# Fitting a nanobody to the helices and strands of a Roadblock/LAMTOR2 domain

The site on this bacterial Roadblock/LAMTOR2 domain-containing protein posed a problem of mixed chemistry. Its helices and strands exposed greasy side chains and glycine backbone, bordered by acidic and basic groups. A nanobody had to cover the nonpolar surface without stranding those charges away from water.

Target sequence: MMKEVLERINSISGVKGSMVVGKDGIIIESSALSSVDSDLLAAMVAKVGKEMEERINARKNFMVTVNGEGGIILFGVEEDFILAVIARKDANIGGLRLEIKKGIEKIKEELG

Starting nanobody: EVQLVESGGGLVQAGGSLRLSCVASGITVGEDLLAWYRQPPGNERDWVATILLSVILYADSVKGRFTVSRDNAKNTLYLQMNSLEPEDTATYYCWDLFTEIWGQGTLVTVSS

Folding the sequences together gives this model.
Amino acid sequence: MMKEVLERINSISGVKGSMVVGKDGIIIESSALSSVDSDLLAAMVAKVGKEMEERINARKNFMVTVNGEGGIILFGVEEDFILAVIARKDANIGGLRLEIKKGIEKIKEELG
Amino acid sequence: EVQLVESGGGLVQAGGSLRLSCVASGITVGEDLLAWYRQPPGNERDWVATILLSVILYADSVKGRFTVSRDNAKNTLYLQMNSLEPEDTATYYCWDLFTEIWGQGTLVTVSS
């Protein structure tokens, strides 16, 4: 269940919220993003993902990390979806990347 | 402390142009998801444009007429508004994803 994956990710220290987004930028599932325009974030990660696929001629899935002064955005771009996470600056990026990879695999099993 | 301060609003005739500024402190503009919103008189706040990294999304109603840019040295986000129409009349706000902070807004009035 996608919701369960998102809830597990949200339990990680520093995470502010998470979502599963279609490659067209439409939210499939979201969790804990109540004070954020989640549609706007979803559209943006989809657009960034598409432009990066085109720029690097990507043949495989990849992860984008935006590590800013105010916080962190991480999103994994898959063939059929994107898993995106917003976190505080102090989040453990390495641990978060691992949990995102695990979550992606579980979502792929559910879609597959 | 994070602050967003909009400026550049004013009265302009239809067909005219105006450039809005959003000066940020406490965050780095180039490392954040920032957005422009607007609130027409008596209406709800509407999304205008969003920037993350070098990727920009626009609402259909402003695409081709409005351009977002930034100056990292001044930590400032810009909204260049061209071919203004009376329906562009609104208070324009800058918004930051990580802090969820809004600026105070700058009023744009487009006369026919």
């Amino acid at each position: 269940m996608m919701k369960e994956v998102l809830e597990r990710i949200n339990s990680i220290s520093g995470v502010k919220g998470s979502m599963v987004v279609g490659k067209d930028g439409i939210i499939i599932e979201s969790s804990a993003l109540s004070s954020v325009d989640s549609d706007l974030l979803a559209a943006m990660v989809a657009k960034v993902g598409k432009e990066m696929e085109e720029r690097i001629n990507a043949r495989k899935n990849f992860m984008v990390t935006v590590n800013g002064e105010g916080g962190i955005i991480l999103f994994g771009v898959e063939e059929d979806f994107i898993l995106a996470v917003i976190a505080r600056k102090d989040a453990n990026i390495g641990g978060l990347r691992l949990e995102i990879k695990k979550g992606i695999e579980k979502i792929k099993e559910e879609l597959g | 402390e994070v602050q967003l301060v909009e400026s550049g609003g004013g009265l302009v005739q239809a067909g005219g142009s105006l450039r809005l500024s959003c000066v940020a402190s406490g965050i780095t503009v180039g490392e954040d998801l920032l957005a422009w919103y607007r609130q027409p008189p008596g209406n709800e706040r509407d999304w205008v444009a969003t920037i993350l990294l070098s990727v920009i999304l626009y609402a259909d109603s402003v695409k081709g007429r409005f351009t977002v840019s930034r100056d990292n040295a001044k930590n400032t986000l810009y909204l260049q508004m061209n071919s203004l129409e009376p329906e562009d009349t609104a208070t324009y706000y800058c918004w930051d994803l990580f802090t969820e902070i809004w600026g105070q807004g700058t009023l744009v009035t487009v006369s026919s």

All structures and binding outcomes here were computed, with no experimental measurement behind them. Residues are numbered sequentially along each chain, without an antibody numbering scheme. Every substitution was made in the binder, on the running best.

## L97P + F98K

With L97P + F98K, predicted affinity fell sharply. In the binder's CDR3, Leu97 had rested against target Ile86, while Phe98 covered the target's Gly70 to Ile73 stretch and Ile86 and hydrogen-bonded through its backbone to target Lys16. The variant could not be placed reliably. Proline may have distorted the loop, or lysine brought charge onto a nonpolar patch.

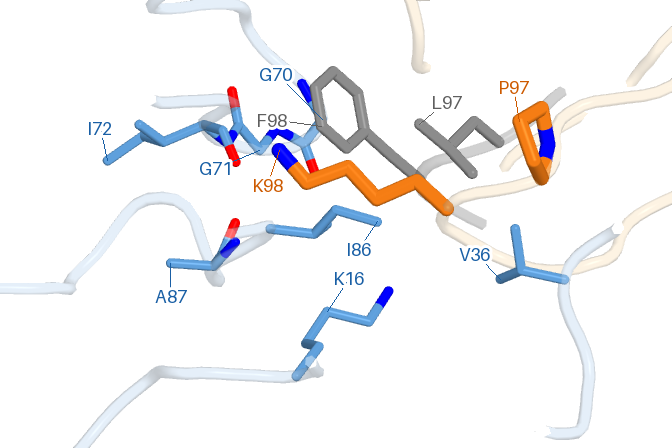
L97P + F98K laid onto the earlier pose near target Lys16, Ile72 and Ile86, with old side chains gray, new ones orange and target residues blue. In every panel, a dashed line is a polar contact in that particular model; only those that persist from model to model count as bonds in the text.

## L53V + S54K

What L53V + S54K did to predicted binding was weaken it. In CDR2, Leu53 had touched target Val66, and Ser54 had grazed target Arg55. The new binding geometry was uncertain, but shorter reach and a lysine beside an arginine were both plausible costs.

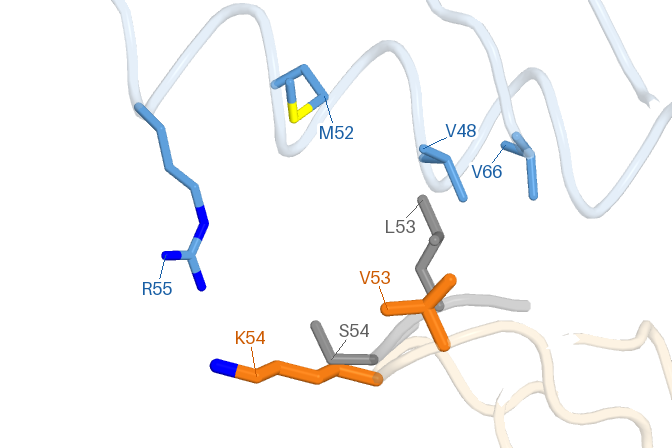
L53V + S54K with target Val48, Arg55 and Val66.

## E31V + E100Q

From what the model said, E31V + E100Q likely had no effect on binding. In CDR1, valine lay against target Gly68 as Glu31 had. In CDR3, glutamine gave up the faint contact of Glu100 with target Ser35. Neither acid seemed essential here.

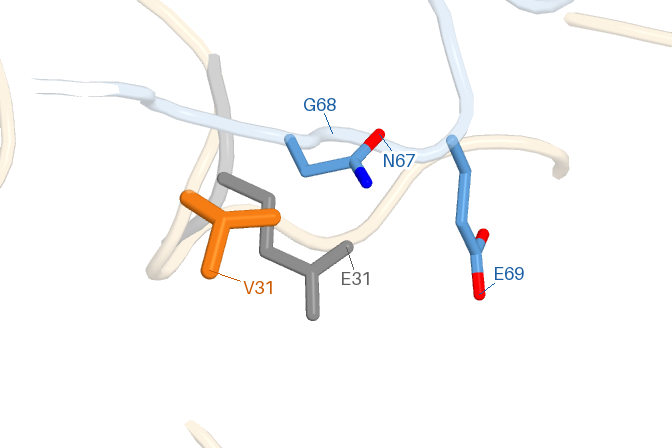
E31V with target Asn67, Gly68 and Glu69.

## F98Y

Per the model, binding after F98Y moved neither up nor down. Tyrosine kept the backbone hydrogen bond to target Lys16 and covered the same target surface as phenylalanine. The ring apparently did the work, and the hydroxyl added nothing evident.

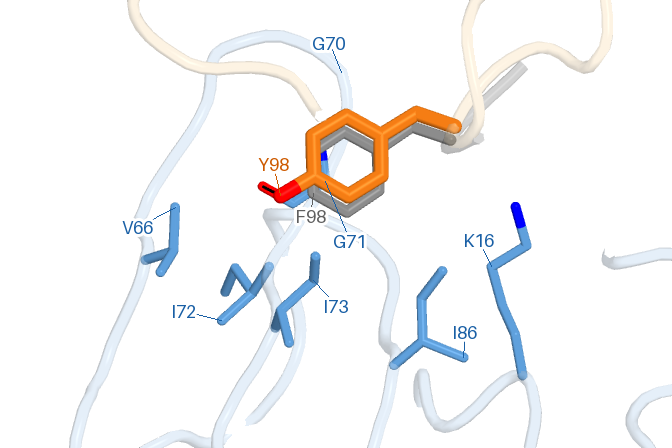
F98Y with target Lys16, Gly70 to Ile73, and Ile86.

## L33I + L57E

When the binder carried L33I + L57E, its predicted affinity held steady. In CDR1, Ile33 reached target Ile73 but left Leu41 and Met44. In CDR2, Glu57 lost target Ala43, kept Met44 and added a salt bridge to Lys47. Elsewhere, binder Thr28 lost its hydrogen bond to target Glu69, so gains and losses may have cancelled.

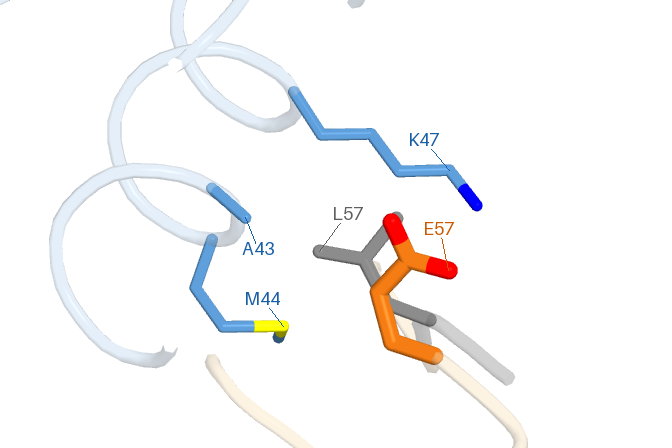
L57E with target Ala43, Met44 and Lys47.

## G26K

G26K left predicted binding as it was. Lysine in this CDR1 position only skirted target Glu69, as glycine had. Opposite charges were available, but no salt bridge formed, probably because the position was too peripheral.

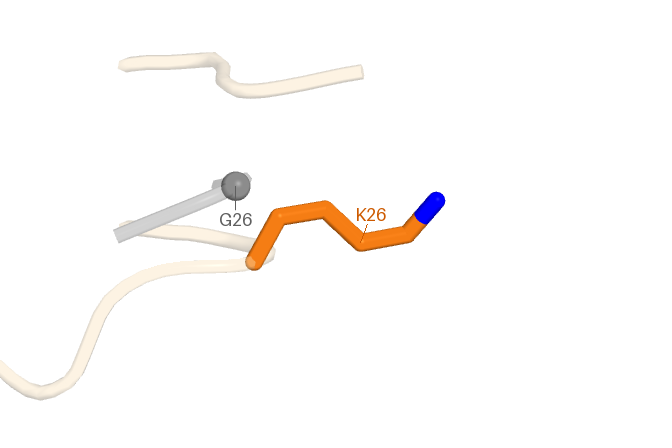
G26K, with no target residue close enough to be drawn.

## L33F

According to the model, L33F likely enhanced binding. Phenylalanine kept leucine's contacts with target Leu41 and Met44 and also reached Ile73, which binder Leu52 no longer touched. The ring seemed large enough to span helix and strand, whereas isoleucine had exchanged one for the other. L33F entered the running best.

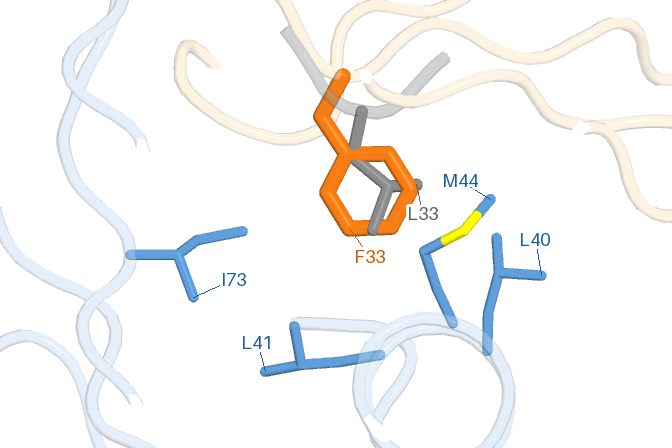
L33F with target Leu40, Leu41, Met44 and Ile73.

## L57V

After L57V, modelled binding moved downward. Leu57 had lain along target Ala43, Met44 and Lys47, and the variant had no dependable placement. Valine, shorter and branched near the backbone, probably lacked the reach that leucine and glutamate shared.

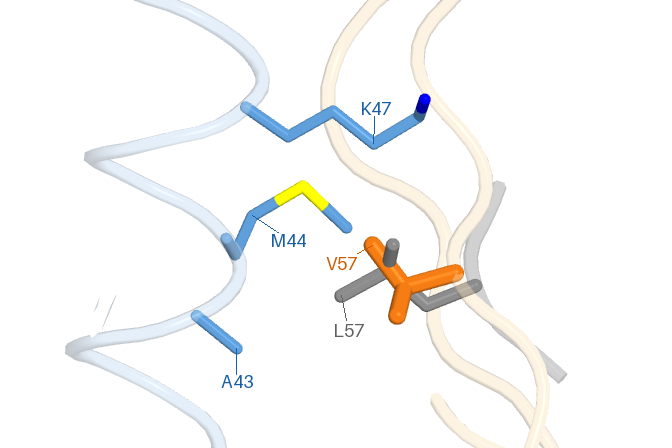
L57V with target Ala43, Met44 and Lys47.

## E31M + T99Y

With E31M + T99Y, predicted affinity dropped steeply. Binder Glu31 had sat close to the like charge of target Glu69, and Thr99 in CDR3 had touched target Gly70. The new complex was poorly defined. Since valine had been tolerated at position 31, crowding by tyrosine was a reasonable but untested suspect.

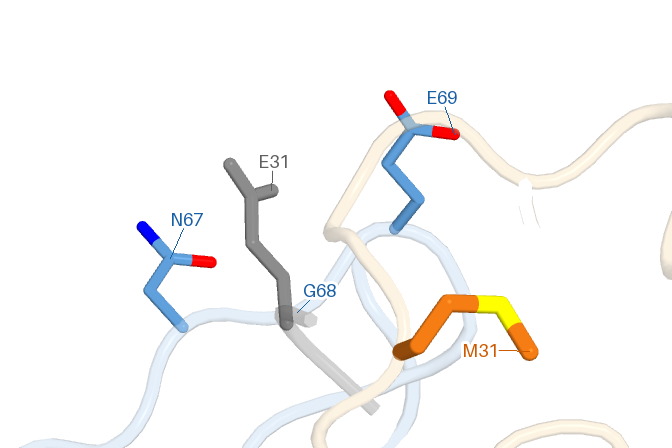
E31M laid onto the earlier pose, with target Asn67, Gly68 and Glu69.

## L53F + L57Y

The effect of L53F + L57Y was to weaken predicted binding. Binder Phe53 firmed up a marginal contact with target Val66. However, Tyr57 kept only Ala43 and Lys47 of the target helix, losing Met44, and binder Thr50 left target Leu40. The added bulk may have unseated CDR2.

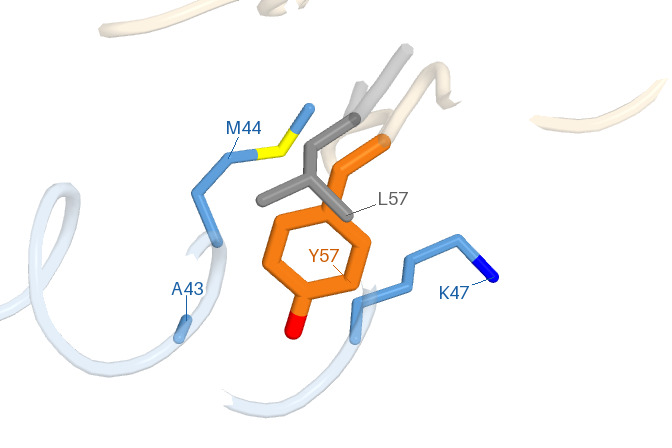
L57Y with target Ala43, Met44 and Lys47.

## L52Y + F98L

The model suggested that L52Y + F98L greatly diminished binding. Leu52 in CDR2 had contacted target Met44, and Phe98 had covered the target strands. No trustworthy arrangement emerged. Tyrosine may have crowded the first site, or leucine underfilled the second.

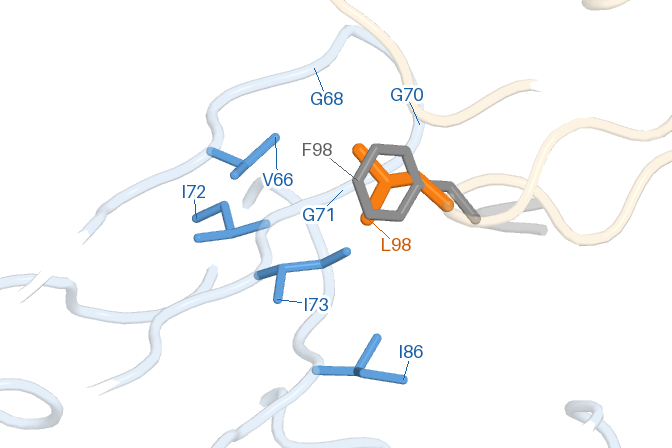
F98L with target Val66, Gly70 to Ile73, and Ile86.

## L52K + L53W

Per the model, binding after L52K + L53W moved far downward. Binder Leu52 had met target Met44, while Leu53 had only brushed target Val48 and Val66. The variant's placement was unresolved, but either a charge or a bulky indole could have disrupted this nonpolar region.

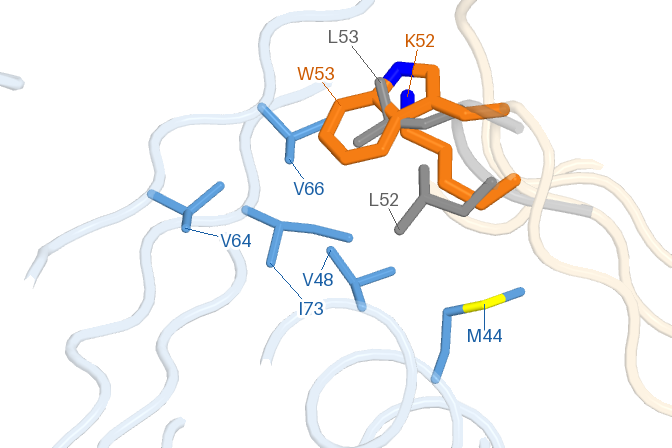
L52K + L53W with target Met44, Val48 and Val66.

## L52I

Once the binder carried L52I, its expected affinity fell. The model could not settle on a complex, leaving the fate of the contact with target Met44 unknown. Isoleucine matches leucine in size and greasiness, so the result pointed to shape, with branching near the backbone apparently fitting less well.

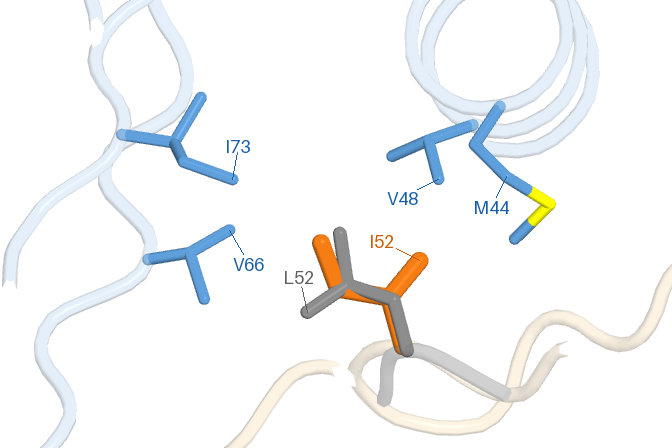
L52I with target Met44, Val48, Val66 and Ile73.

## I51Y + L53W

I51Y + L53W severely weakened predicted binding. Both CDR2 residues had been at the margin of contact, Ile51 near target Met44 and Leu53 near Val48 and Val66. With no reliable complex, the cause stayed open, though the large rings may have reshaped the loop.

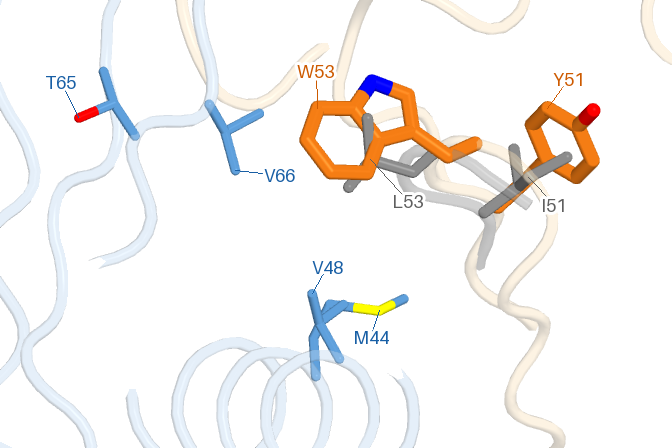
I51Y + L53W with target Met44, Val48 and Val66.

## T50A + V55A

From what the model said, T50A + V55A likely enhanced binding greatly. Both CDR2 positions released target Met44, while Ala50 kept target Leu40 and Ala55 kept Lys47 and Val48. Binder Ser54 gained a hydrogen bond to target Glu51, and binder Leu52 and Leu97 reached target Val48 and Leu41, respectively, although Phe33 lost target Ile73 and Phe98 lost Ile86.

Smaller side chains may have let the loop settle better against the helix. The pair was carried forward, with neither alanine tested alone.

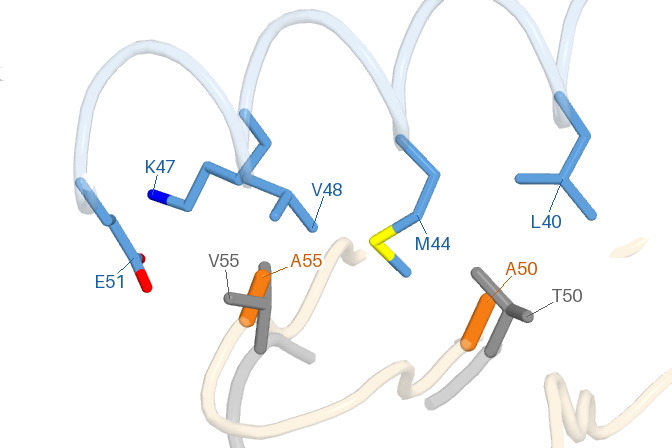
T50A + V55A with target Leu40, Met44, Lys47, Val48 and Glu51.

## D32N + W95F

Relative to the running best, modelled binding after D32N + W95F moved upward. In CDR1, Asn32 kept aspartate's hydrogen bond to the backbone of target Glu69 and also nestled against that residue, plausibly because it was no longer repelled. Position 95 in CDR3 had no lasting target contact before or after, but binder Phe33 regained target Ile73, and Leu97 shifted to target Leu40. Credit could not be divided, and both substitutions were kept.

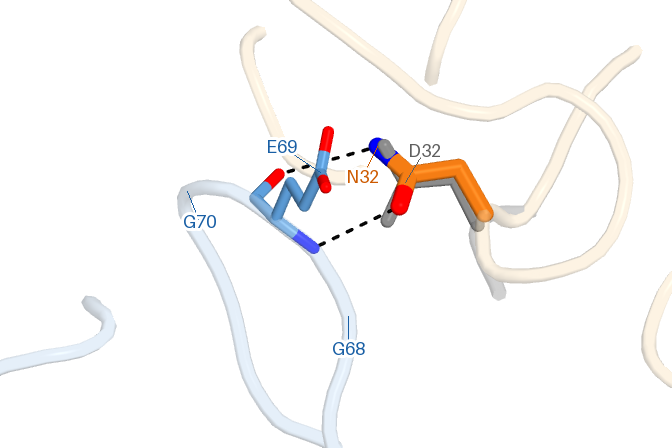
D32N with target Gly68, Glu69 and Gly70.

## I56L + F98Y

With I56L + F98Y, predicted affinity fell a long way. Position 56 in CDR2 still only grazed target Lys47. Tyr98 added a hydrogen bond to the backbone of target Val66, but binder Asn32 and Ser54 lost theirs to target Glu69 and Glu51. F98Y alone had been neutral earlier, so I56L or the changed surroundings may have mattered. The contacts did not explain so large a drop.

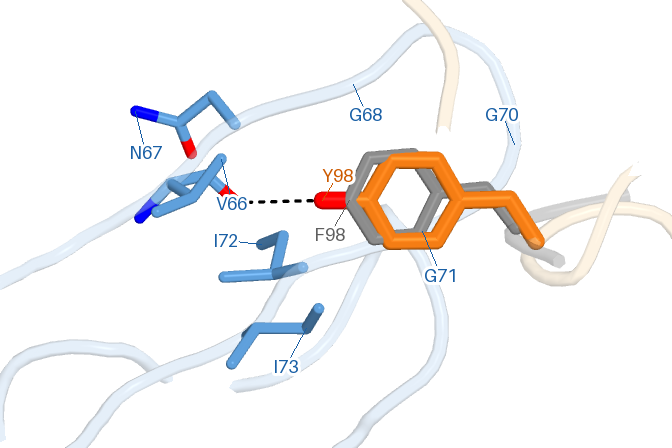
F98Y with target Val66, Gly68 and Gly70 to Ile73.

## T28N + D96L

What T28N + D96L did to computed binding was reduce it. Thr28 in CDR1 had hydrogen-bonded to target Glu69 through both backbone and side chain, and asparagine kept no stable contact. In CDR3, Leu96 met target Gly70 where aspartate had skirted Glu69. Binder Tyr37 also lost its bond to target Asp37. The new contacts apparently did not repay these polar losses.

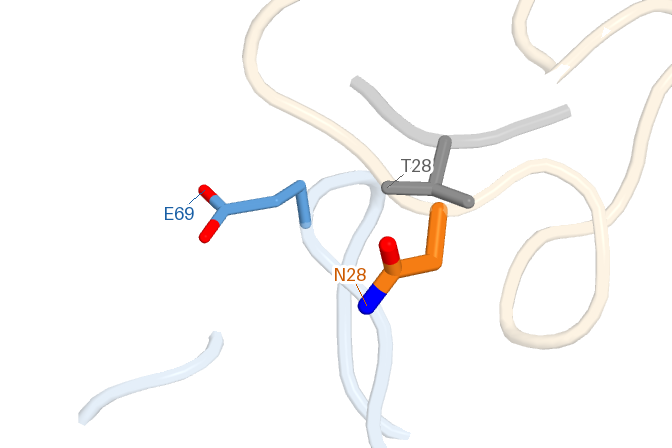
T28N with target Glu69.

## E31T + A55R

The model indicated that E31T + A55R likely diminished binding sharply. Thr31, like glutamate, only brushed target Asn67 and Gly68. Binder Arg55 kept alanine's contacts and formed a salt bridge with target Glu51, but it approached the target's own Arg55, and binder Ser54 lost its bond to Glu51. Repulsion and bulk may have outweighed the ion pair.

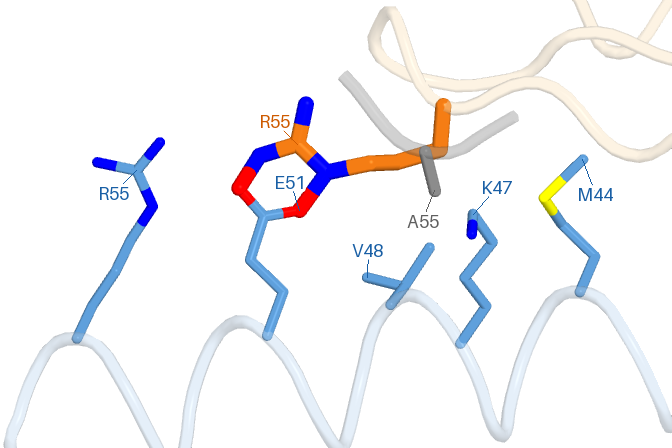
A55R with target Lys47, Val48, Glu51 and Arg55.

## What this target wants from a binder

The best design combined D32N, L33F, T50A, V55A and W95F. It was predicted to bind far better than the start, with a confidently modelled interface.

Final nanobody: EVQLVESGGGLVQAGGSLRLSCVASGITVGENFLAWYRQPPGNERDWVAAILLSAILYADSVKGRFTVSRDNAKNTLYLQMNSLEPEDTATYYCFDLFTEIWGQGTLVTVSS

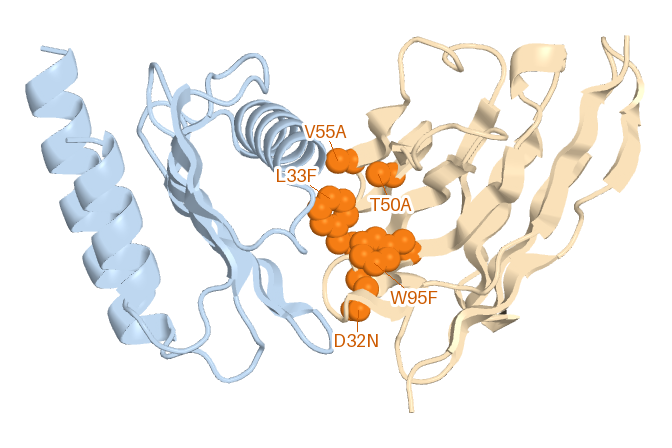
The whole final complex, with the target pale blue, the binder pale orange and the side chains that differ from the start as orange spheres.

The predictions favored a nonpolar core built on binder Phe33, spanning target Leu40, Leu41, Met44 and Ile73, and Phe98, lying across the strands around Val66 and Gly71 to Ile73. Along the target helix, they favored leucine at binder positions 52 and 57, with alanines together at 50 and 55.

At the rim, they favored neutral hydrogen-bonding groups: binder Thr28 and Asn32 at target Glu69, Ser54 at target Glu51 and Arg55, and framework Tyr37 at target Asp37. Binder Glu100 also paired with target Lys16, though glutamine had been tolerated earlier.

The predictions argued against isoleucine at binder position 52 and valine at 57. Less certainly, because these came in pairs, they disfavored large rings in CDR2, positive charge at 52, 54 or 55, and loss of the ring at 98. An added salt bridge or hydrogen bond was no guarantee of better predicted binding.